# Reading a Nanobody Interface on an ABM Domain-Containing Protein

The binder covers a surface where two helical stretches meet neighboring loops on its target, an ABM domain-containing protein. The patch mixes aromatic and aliphatic side chains with a few charged ones.

Target sequence: MLGPRHRRARDGVAFAVVIEVDNSREDPEEGRRGLREELLPVLRGLPGFQSAQLMAAHERGLGFACVVFATREQAEELAGWFTVGAVIRPGVTVVRNEVIEVVASA

Starting nanobody sequence: QVQLQESGGGLVQAGGSLRLSCAASGGTSNLFVMAWFRQAPGKAREFAAGINLKLGTTDYEDSVKGRFTISRDNAKNTMYLQMNSLKPEDTAVYYCAALADFSAKVYLSESEYNYWGKGTQVTVSS

Residues are numbered sequentially along each chain, without an antibody numbering scheme. All structures and binding effects here are computed, and only experiments could confirm them. Each candidate makes substitutions in the working design, the best nanobody so far.

## 1. F32I and K54F

What happens when CDR1 loses a ring and CDR2 gains one?

The pair is expected to reduce affinity sharply. The binder's Phe32 originally rests against target Trp81 and Phe82, and its Lys54 against Trp81. The candidate has no reliable pose, so lost aromatic packing is only one possible cause.

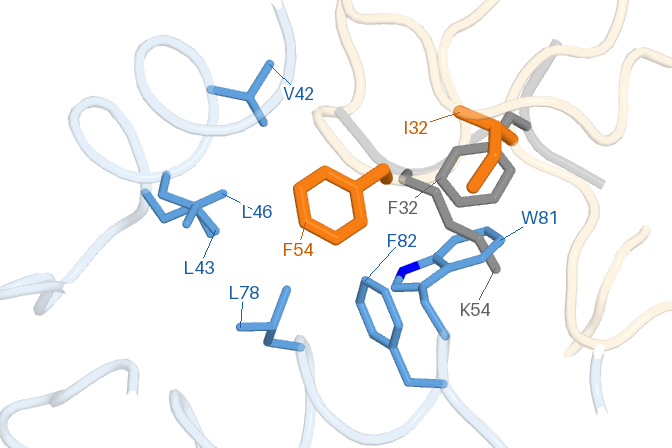
K54F and F32I near target Val42, Trp81 and Phe82, with old side chains gray, new ones orange and target residues blue. The close-ups each come from a single predicted structure, whose polar contacts are dashed; the description keeps to bonds found in a majority of the models.

## 2. F102I and A104K

Can CDR3 take isoleucine and lysine here?

A large drop in affinity is predicted, and the binding geometry becomes uncertain. The binder's Phe102 had packed against target Glu38, Leu39, Val42, Trp81 and Phe82, with a backbone hydrogen bond to Ile88, while its Ala104 grazed Val42. Isoleucine may fill the ring's space poorly, or lysine may crowd the helix.

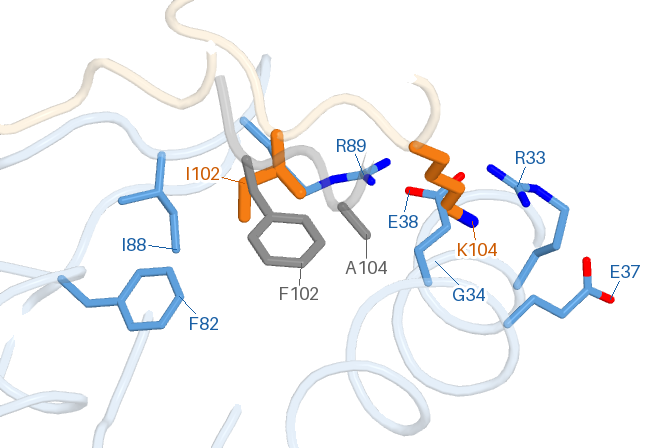
F102I and A104K, laid onto the earlier pose, near target Glu38, Phe82 and Ile88.

## 3. F32D and D101V

What follows from adding an aspartate to CDR1 and removing one from CDR3?

Expected affinity falls steeply, with no dependable pose. Binder Asp101 only brushed target Ile88, Arg89 and Pro90. F32D is the likelier culprit, since it brings a charge to a position that lay against the target's Trp81 and Phe82 rings.

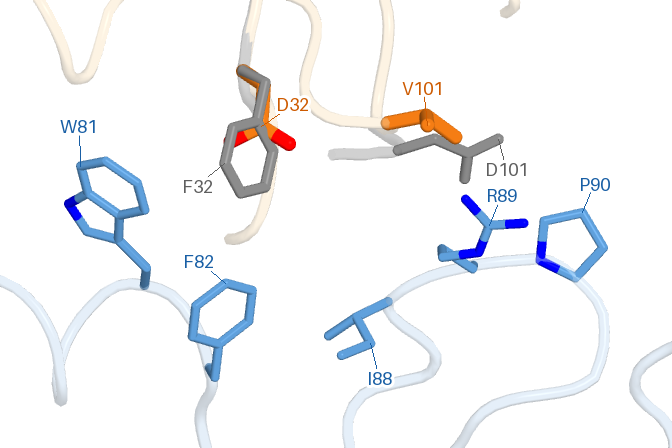
F32D and D101V, laid onto the earlier pose, near target Trp81, Phe82 and Pro90.

## 4. N30V, L55F and F102L

How does a nonpolar substitution in each CDR fare?

The trio is expected to reduce affinity greatly and cannot be placed reliably. In the working design, Asn30 skims target Trp81, Thr83 and Ala86, Leu55 leans on Trp81, and Phe102 is the most widely engaged residue. Greasiness alone seems insufficient, though the three effects cannot be separated.

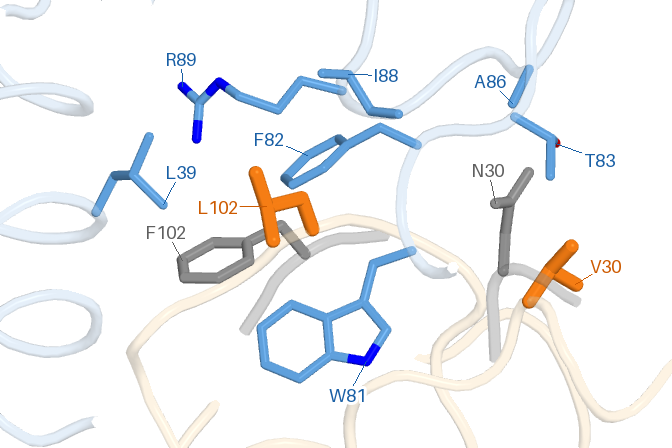
F102L and N30V near target Leu39, Trp81, Phe82 and Ala86.

## 5. D101Y and F102Y

What do two adjacent tyrosines do in CDR3?

They are expected to enhance affinity greatly, and this becomes the working design. Where aspartate made glancing contact, binder Tyr101 lies along target Val87, Ile88, Arg89 and Pro90. Binder Tyr102 keeps the backbone bond to Ile88 and most of the old packing, apart from Val42, and adds a hydrogen bond to the target's Glu38 backbone. Better loop coverage and the new bond may both contribute.

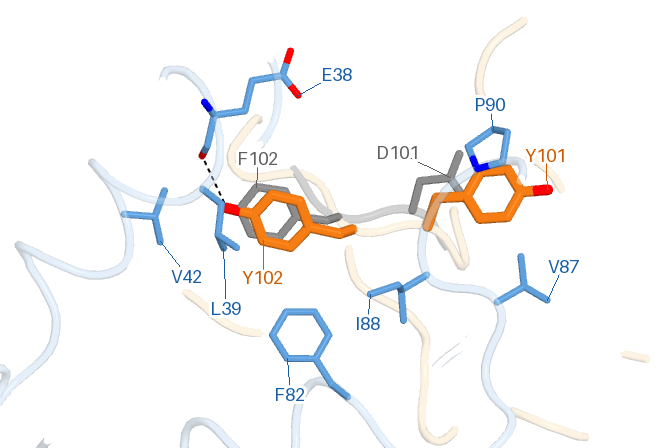
F102Y and D101Y near target Glu38, Leu39, Ile88 and Pro90.

## 6. L55G and Y102D

How do smaller residues in CDR2 and CDR3 compare?

Predicted affinity is far lower, and no clear pose emerges. Glycine removes the binder side chain that now meets target Val42 and Trp81. Aspartate replaces the binder's Tyr102 ring with a negative charge, probably unwelcome beside target Glu38 and Leu39.

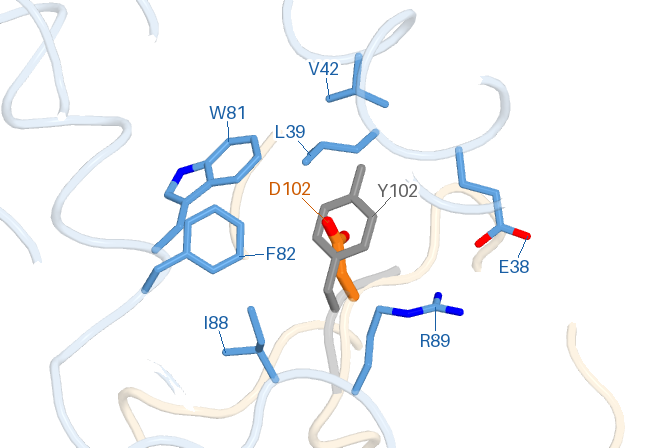
Y102D, laid onto the earlier pose, near target Glu38, Leu39 and Phe82.

## 7. S29F and N30W

What is the effect of two large aromatics in CDR1?

They are expected to reduce affinity severely. Binder Ser29 had just reached target Thr83, and binder Asn30 sat against Ala86. The rings may be too bulky together, but without a trustworthy pose no clash can be identified.

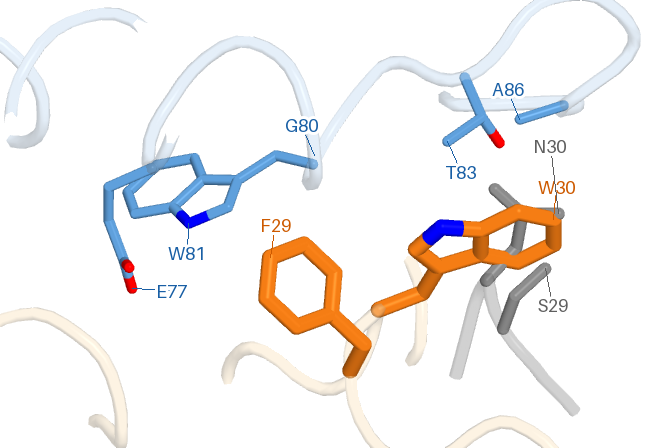
N30W and S29F near target Gly80, Trp81, Thr83 and Ala86.

## 8. K54I, Y101F and Y102R

What happens when both new tyrosines change along with CDR2?

Much weaker binding is predicted, with the pose unresolved. The substitutions alter the binder's Lys54 contact with target Trp81 and its Tyr101 contact with the Val87–Pro90 loop. Arginine at binder position 102 could in principle pair with target Glu38, but may sit badly against Leu39 and Phe82.

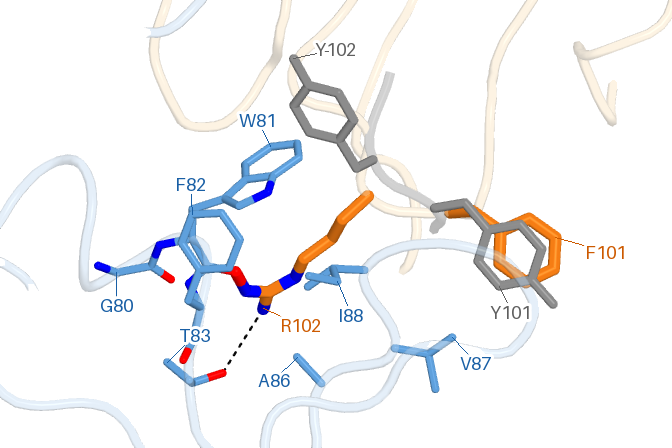
Y102R and Y101F near target Trp81, Phe82, Val87 and Ile88.

## 9. Y101I and A104L

How does CDR3 respond to two branched side chains?

Computed affinity drops heavily. Binder Ile101 only grazes target Val87, giving up the tyrosine's loop coverage. Binder Leu104 presses on target Glu38, Leu39 and Val42, far more contact than alanine made, but the pose shifts. The binder's Phe32 leaves target Phe82, and its Tyr102 gains packing on Ile88 while losing Leu39 and the Glu38 bond. A local gain can apparently cost more elsewhere.

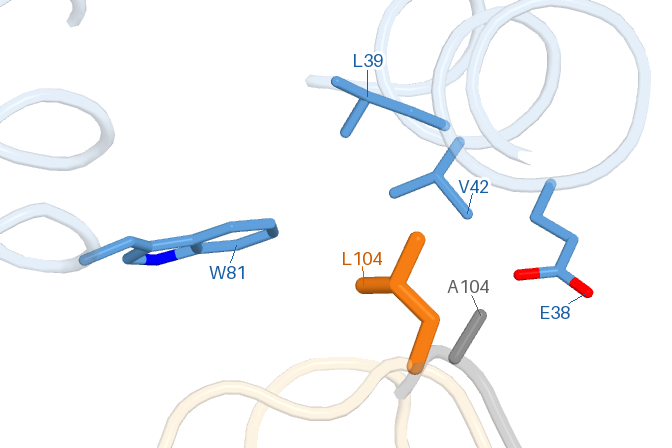
A104L near target Glu38, Leu39, Val42 and Trp81.

## 10. L55N and Y101L

What results from moving a leucine out of CDR2 and putting one into CDR3?

This is expected to reduce affinity markedly, leaving the placement in doubt. Asparagine is a polar substitute for the binder leucine against target Val42 and Trp81. Leucine at binder position 101 may also follow the target's Val87–Pro90 loop less well than tyrosine.

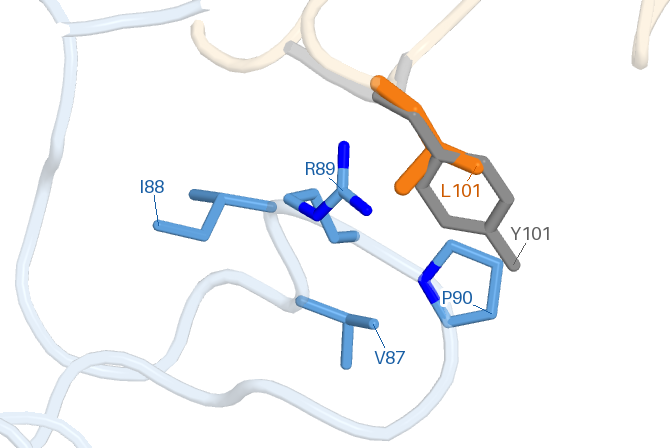
Y101L, laid onto the earlier pose, near target Val87, Ile88, Arg89 and Pro90.

## 11. V33A, A100S and E112D

Do modest changes in CDR1 and CDR3 matter?

Affinity is expected to stay about the same, and the working design is unchanged. Binder positions 33 and 112 have no lasting target contact before or after, while position 100 extends its light touch from target Val87 to Ile88. Elsewhere, gains and losses seem to balance: binder Ser103 bonds to target Glu38, for example, while binder Tyr102 loses its own bond there.

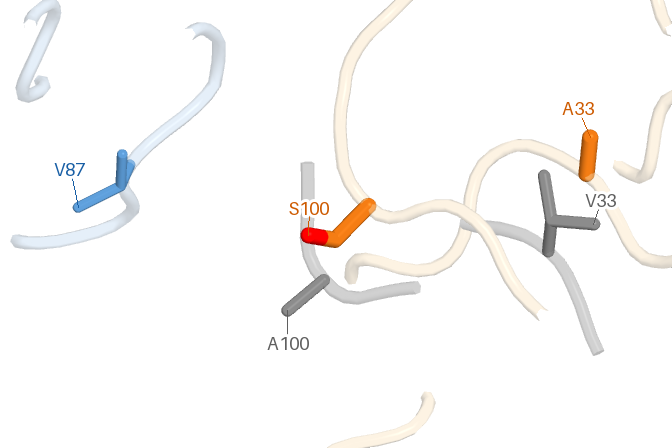
A100S and V33A with target Val87.

## 12. L55A and Y102N

Can alanine in CDR2 and asparagine in CDR3 stand in for larger residues?

A major loss of affinity is expected, and no convincing pose forms. Alanine shortens the binder's reach toward target Val42 and Trp81. Asparagine can hydrogen-bond, but lacks the ring that binder Tyr102 sets against target Leu39 and Phe82, so lost packing is a plausible cause.

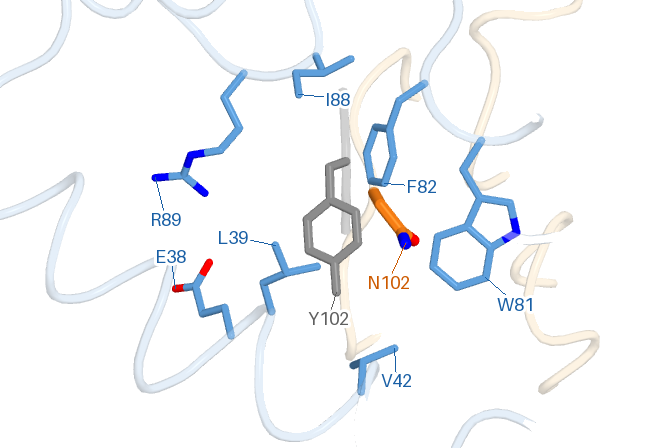
Y102N, laid onto the earlier pose, near target Glu38, Leu39 and Phe82.

## 13. N30G and K105R

What comes of a glycine in CDR1 and an arginine in CDR3?

The pair is expected to enhance affinity and joins the working design. Binder Lys105 had no stable contact, whereas Arg105 packs against target Glu38 and forms a salt bridge with it, despite the like charge of target Arg33 nearby. Binder Gly30 gives up target Ala86 and just brushes Trp81.

The binder's Ser29 also bonds to the target's Gly80 backbone, and its Lys54 reaches Val42. Its Leu55 and Tyr102 leave Trp81, with Tyr102 gaining Gly34 and losing its Glu38 bond. The salt bridge is an attractive explanation, but glycine's flexibility may help too.

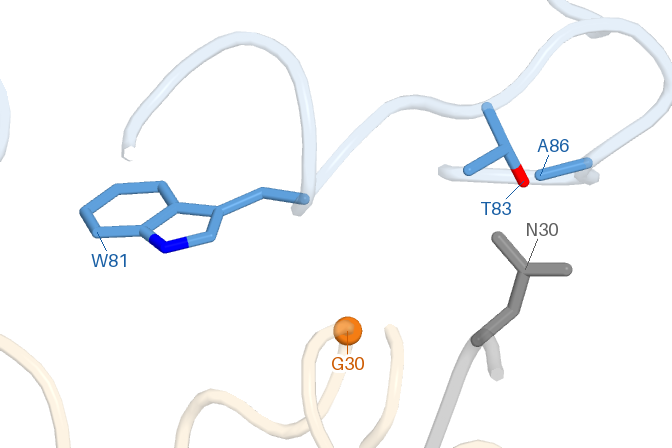
N30G near target Trp81, Thr83 and Ala86.

## 14. S29D, F32M and L55I

How do these substitutions in CDR1 and CDR2 combine?

Together they are expected to reduce affinity. Binder Asp29 loses serine's hydrogen bond to target Gly80, while Met32 still meets target Trp81 and Phe82. Binder Ile55 adds target Gly45 and Leu46 to its Val42 contact, but binder Lys54 loses Val42 and Arg105 no longer packs on Glu38. These losses may outweigh the added contact.

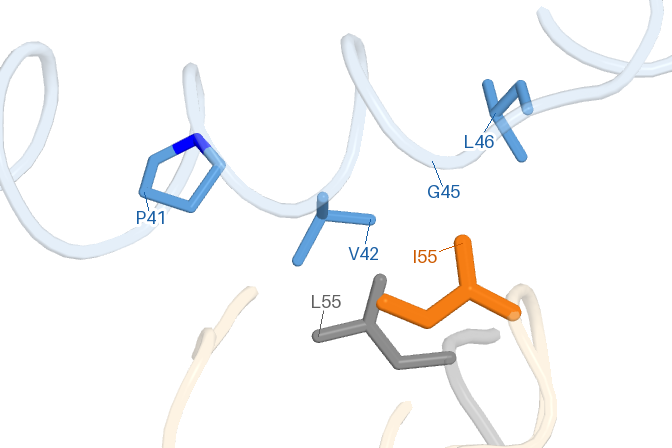
L55I near target Pro41, Val42, Gly45 and Leu46.

## 15. Y101D and Y102F

What if the original CDR3 pair returns?

Modelled affinity falls a long way, and the pose is no longer credible. The reversal removes the binder's Tyr101 ring from the target's Val87–Pro90 loop and the hydroxyl from its Tyr102. This agrees with candidate 5, although the contacts do not explain why a pair that had a pose in the starting design lacks one here.

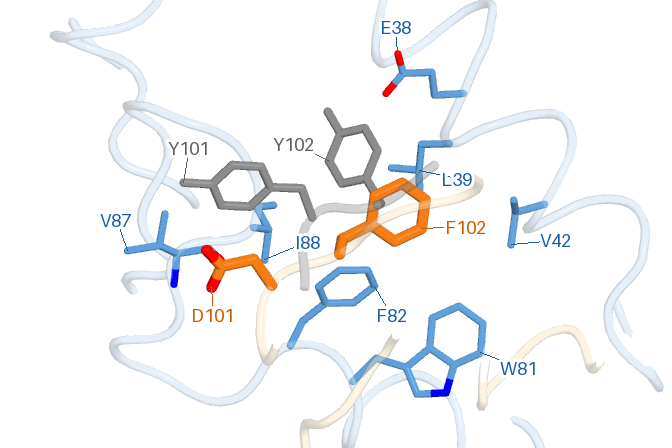
Y102F and Y101D near target Glu38, Leu39, Val87 and Ile88.

## 16. S29K, L55I and Y101M

How does one substitution in each CDR fare this time?

The set is expected to enhance affinity, and all three are carried forward. Binder Lys29 packs against target Gly80 in place of serine's hydrogen bond, and Ile55 keeps the contact with target Val42. Binder Met101 lets go of target Val87 but holds Ile88, Arg89 and Pro90, perhaps because its flexible chain follows the loop. The contacts do not clearly explain the gain, and L55I also appeared in candidate 14, so no single substitution earns the credit.

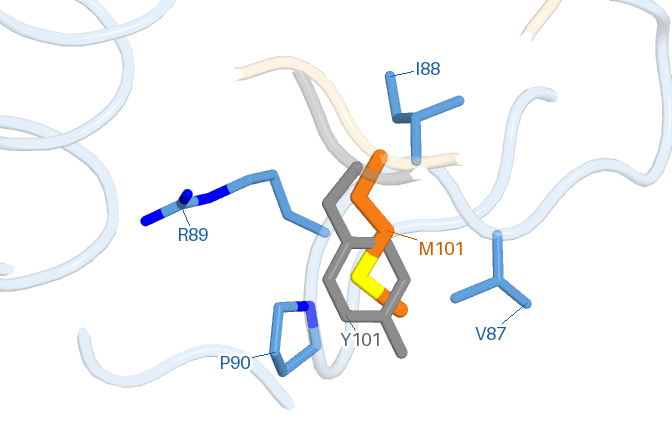
Y101M near target Val87, Ile88, Arg89 and Pro90.

## 17. K54R, M101Y and Y102F

What happens with arginine in CDR2 and a tyrosine–phenylalanine pair in CDR3?

Affinity is expected to decline sharply. Binder Arg54 keeps target Trp81 but loses Val42, while Tyr101 regains target Val87. Binder Phe102 retains the backbone bond to target Ile88, yet trades packing on Gly34, Ile88 and Arg89 for Val42. The binder's Ser103 and Ala104 lose hydrogen bonds to target Glu38, and its Lys29 leaves Gly80. Since Tyr101 served well earlier, suspicion falls on Y102F or K54R.

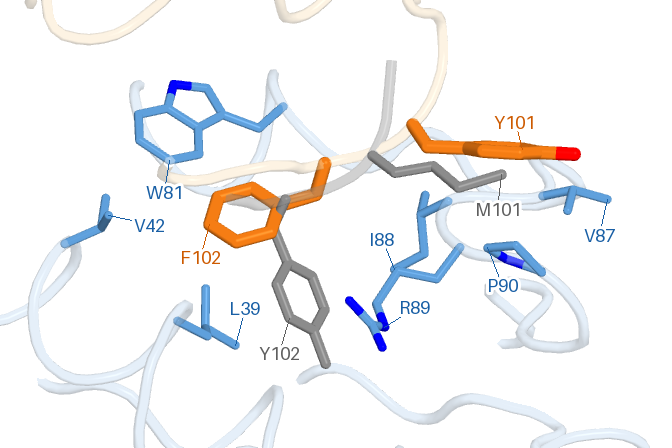
Y102F and M101Y near target Leu39, Val42, Ile88 and Arg89.

## What the target wants from a binder

The best design is candidate 16, which carries S29K, N30G, L55I, D101M, F102Y and K105R. It has a confidently modelled interface and is predicted to bind far more strongly than the starting nanobody.

Final sequence: QVQLQESGGGLVQAGGSLRLSCAASGGTKGLFVMAWFRQAPGKAREFAAGINLKIGTTDYEDSVKGRFTISRDNAKNTMYLQMNSLKPEDTAVYYCAALAMYSARVYLSESEYNYWGKGTQVTVSS

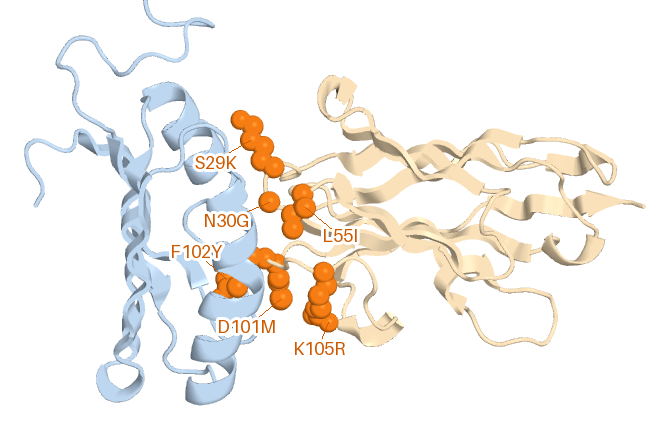
The final complex, with the target pale blue, the binder pale orange and side chains that differ from the start as orange spheres.

The predictions favor an interface centered on CDR3. Tyrosine at binder position 102 spans the target's helix at Gly34, Glu38 and Leu39 and its loop residues Phe82, Ile88 and Arg89, with a backbone bond to Ile88. Position 101 suits methionine or tyrosine lying along target Ile88–Pro90. Binder Ser103, Ala104 and Arg105 gather around target Glu38, supplying hydrogen bonds and a salt bridge.

Around this core, the predictions favor binder Phe32 against target Trp81 and Phe82, Lys54 against Val42 and Trp81, and isoleucine or leucine at position 55 against Val42. Lysine at 29, beside target Gly80, and glycine at 30 complete the preferred CDR1.

They disfavor replacing the ring at 102 with an aliphatic, charged or small polar residue, and leucine or isoleucine at 101. Enlarging Ala104, replacing Phe32, placing small or polar residues at 55 and pairing large rings at 29 and 30 also look risky. Every candidate combines substitutions, so these preferences for individual positions remain inferences.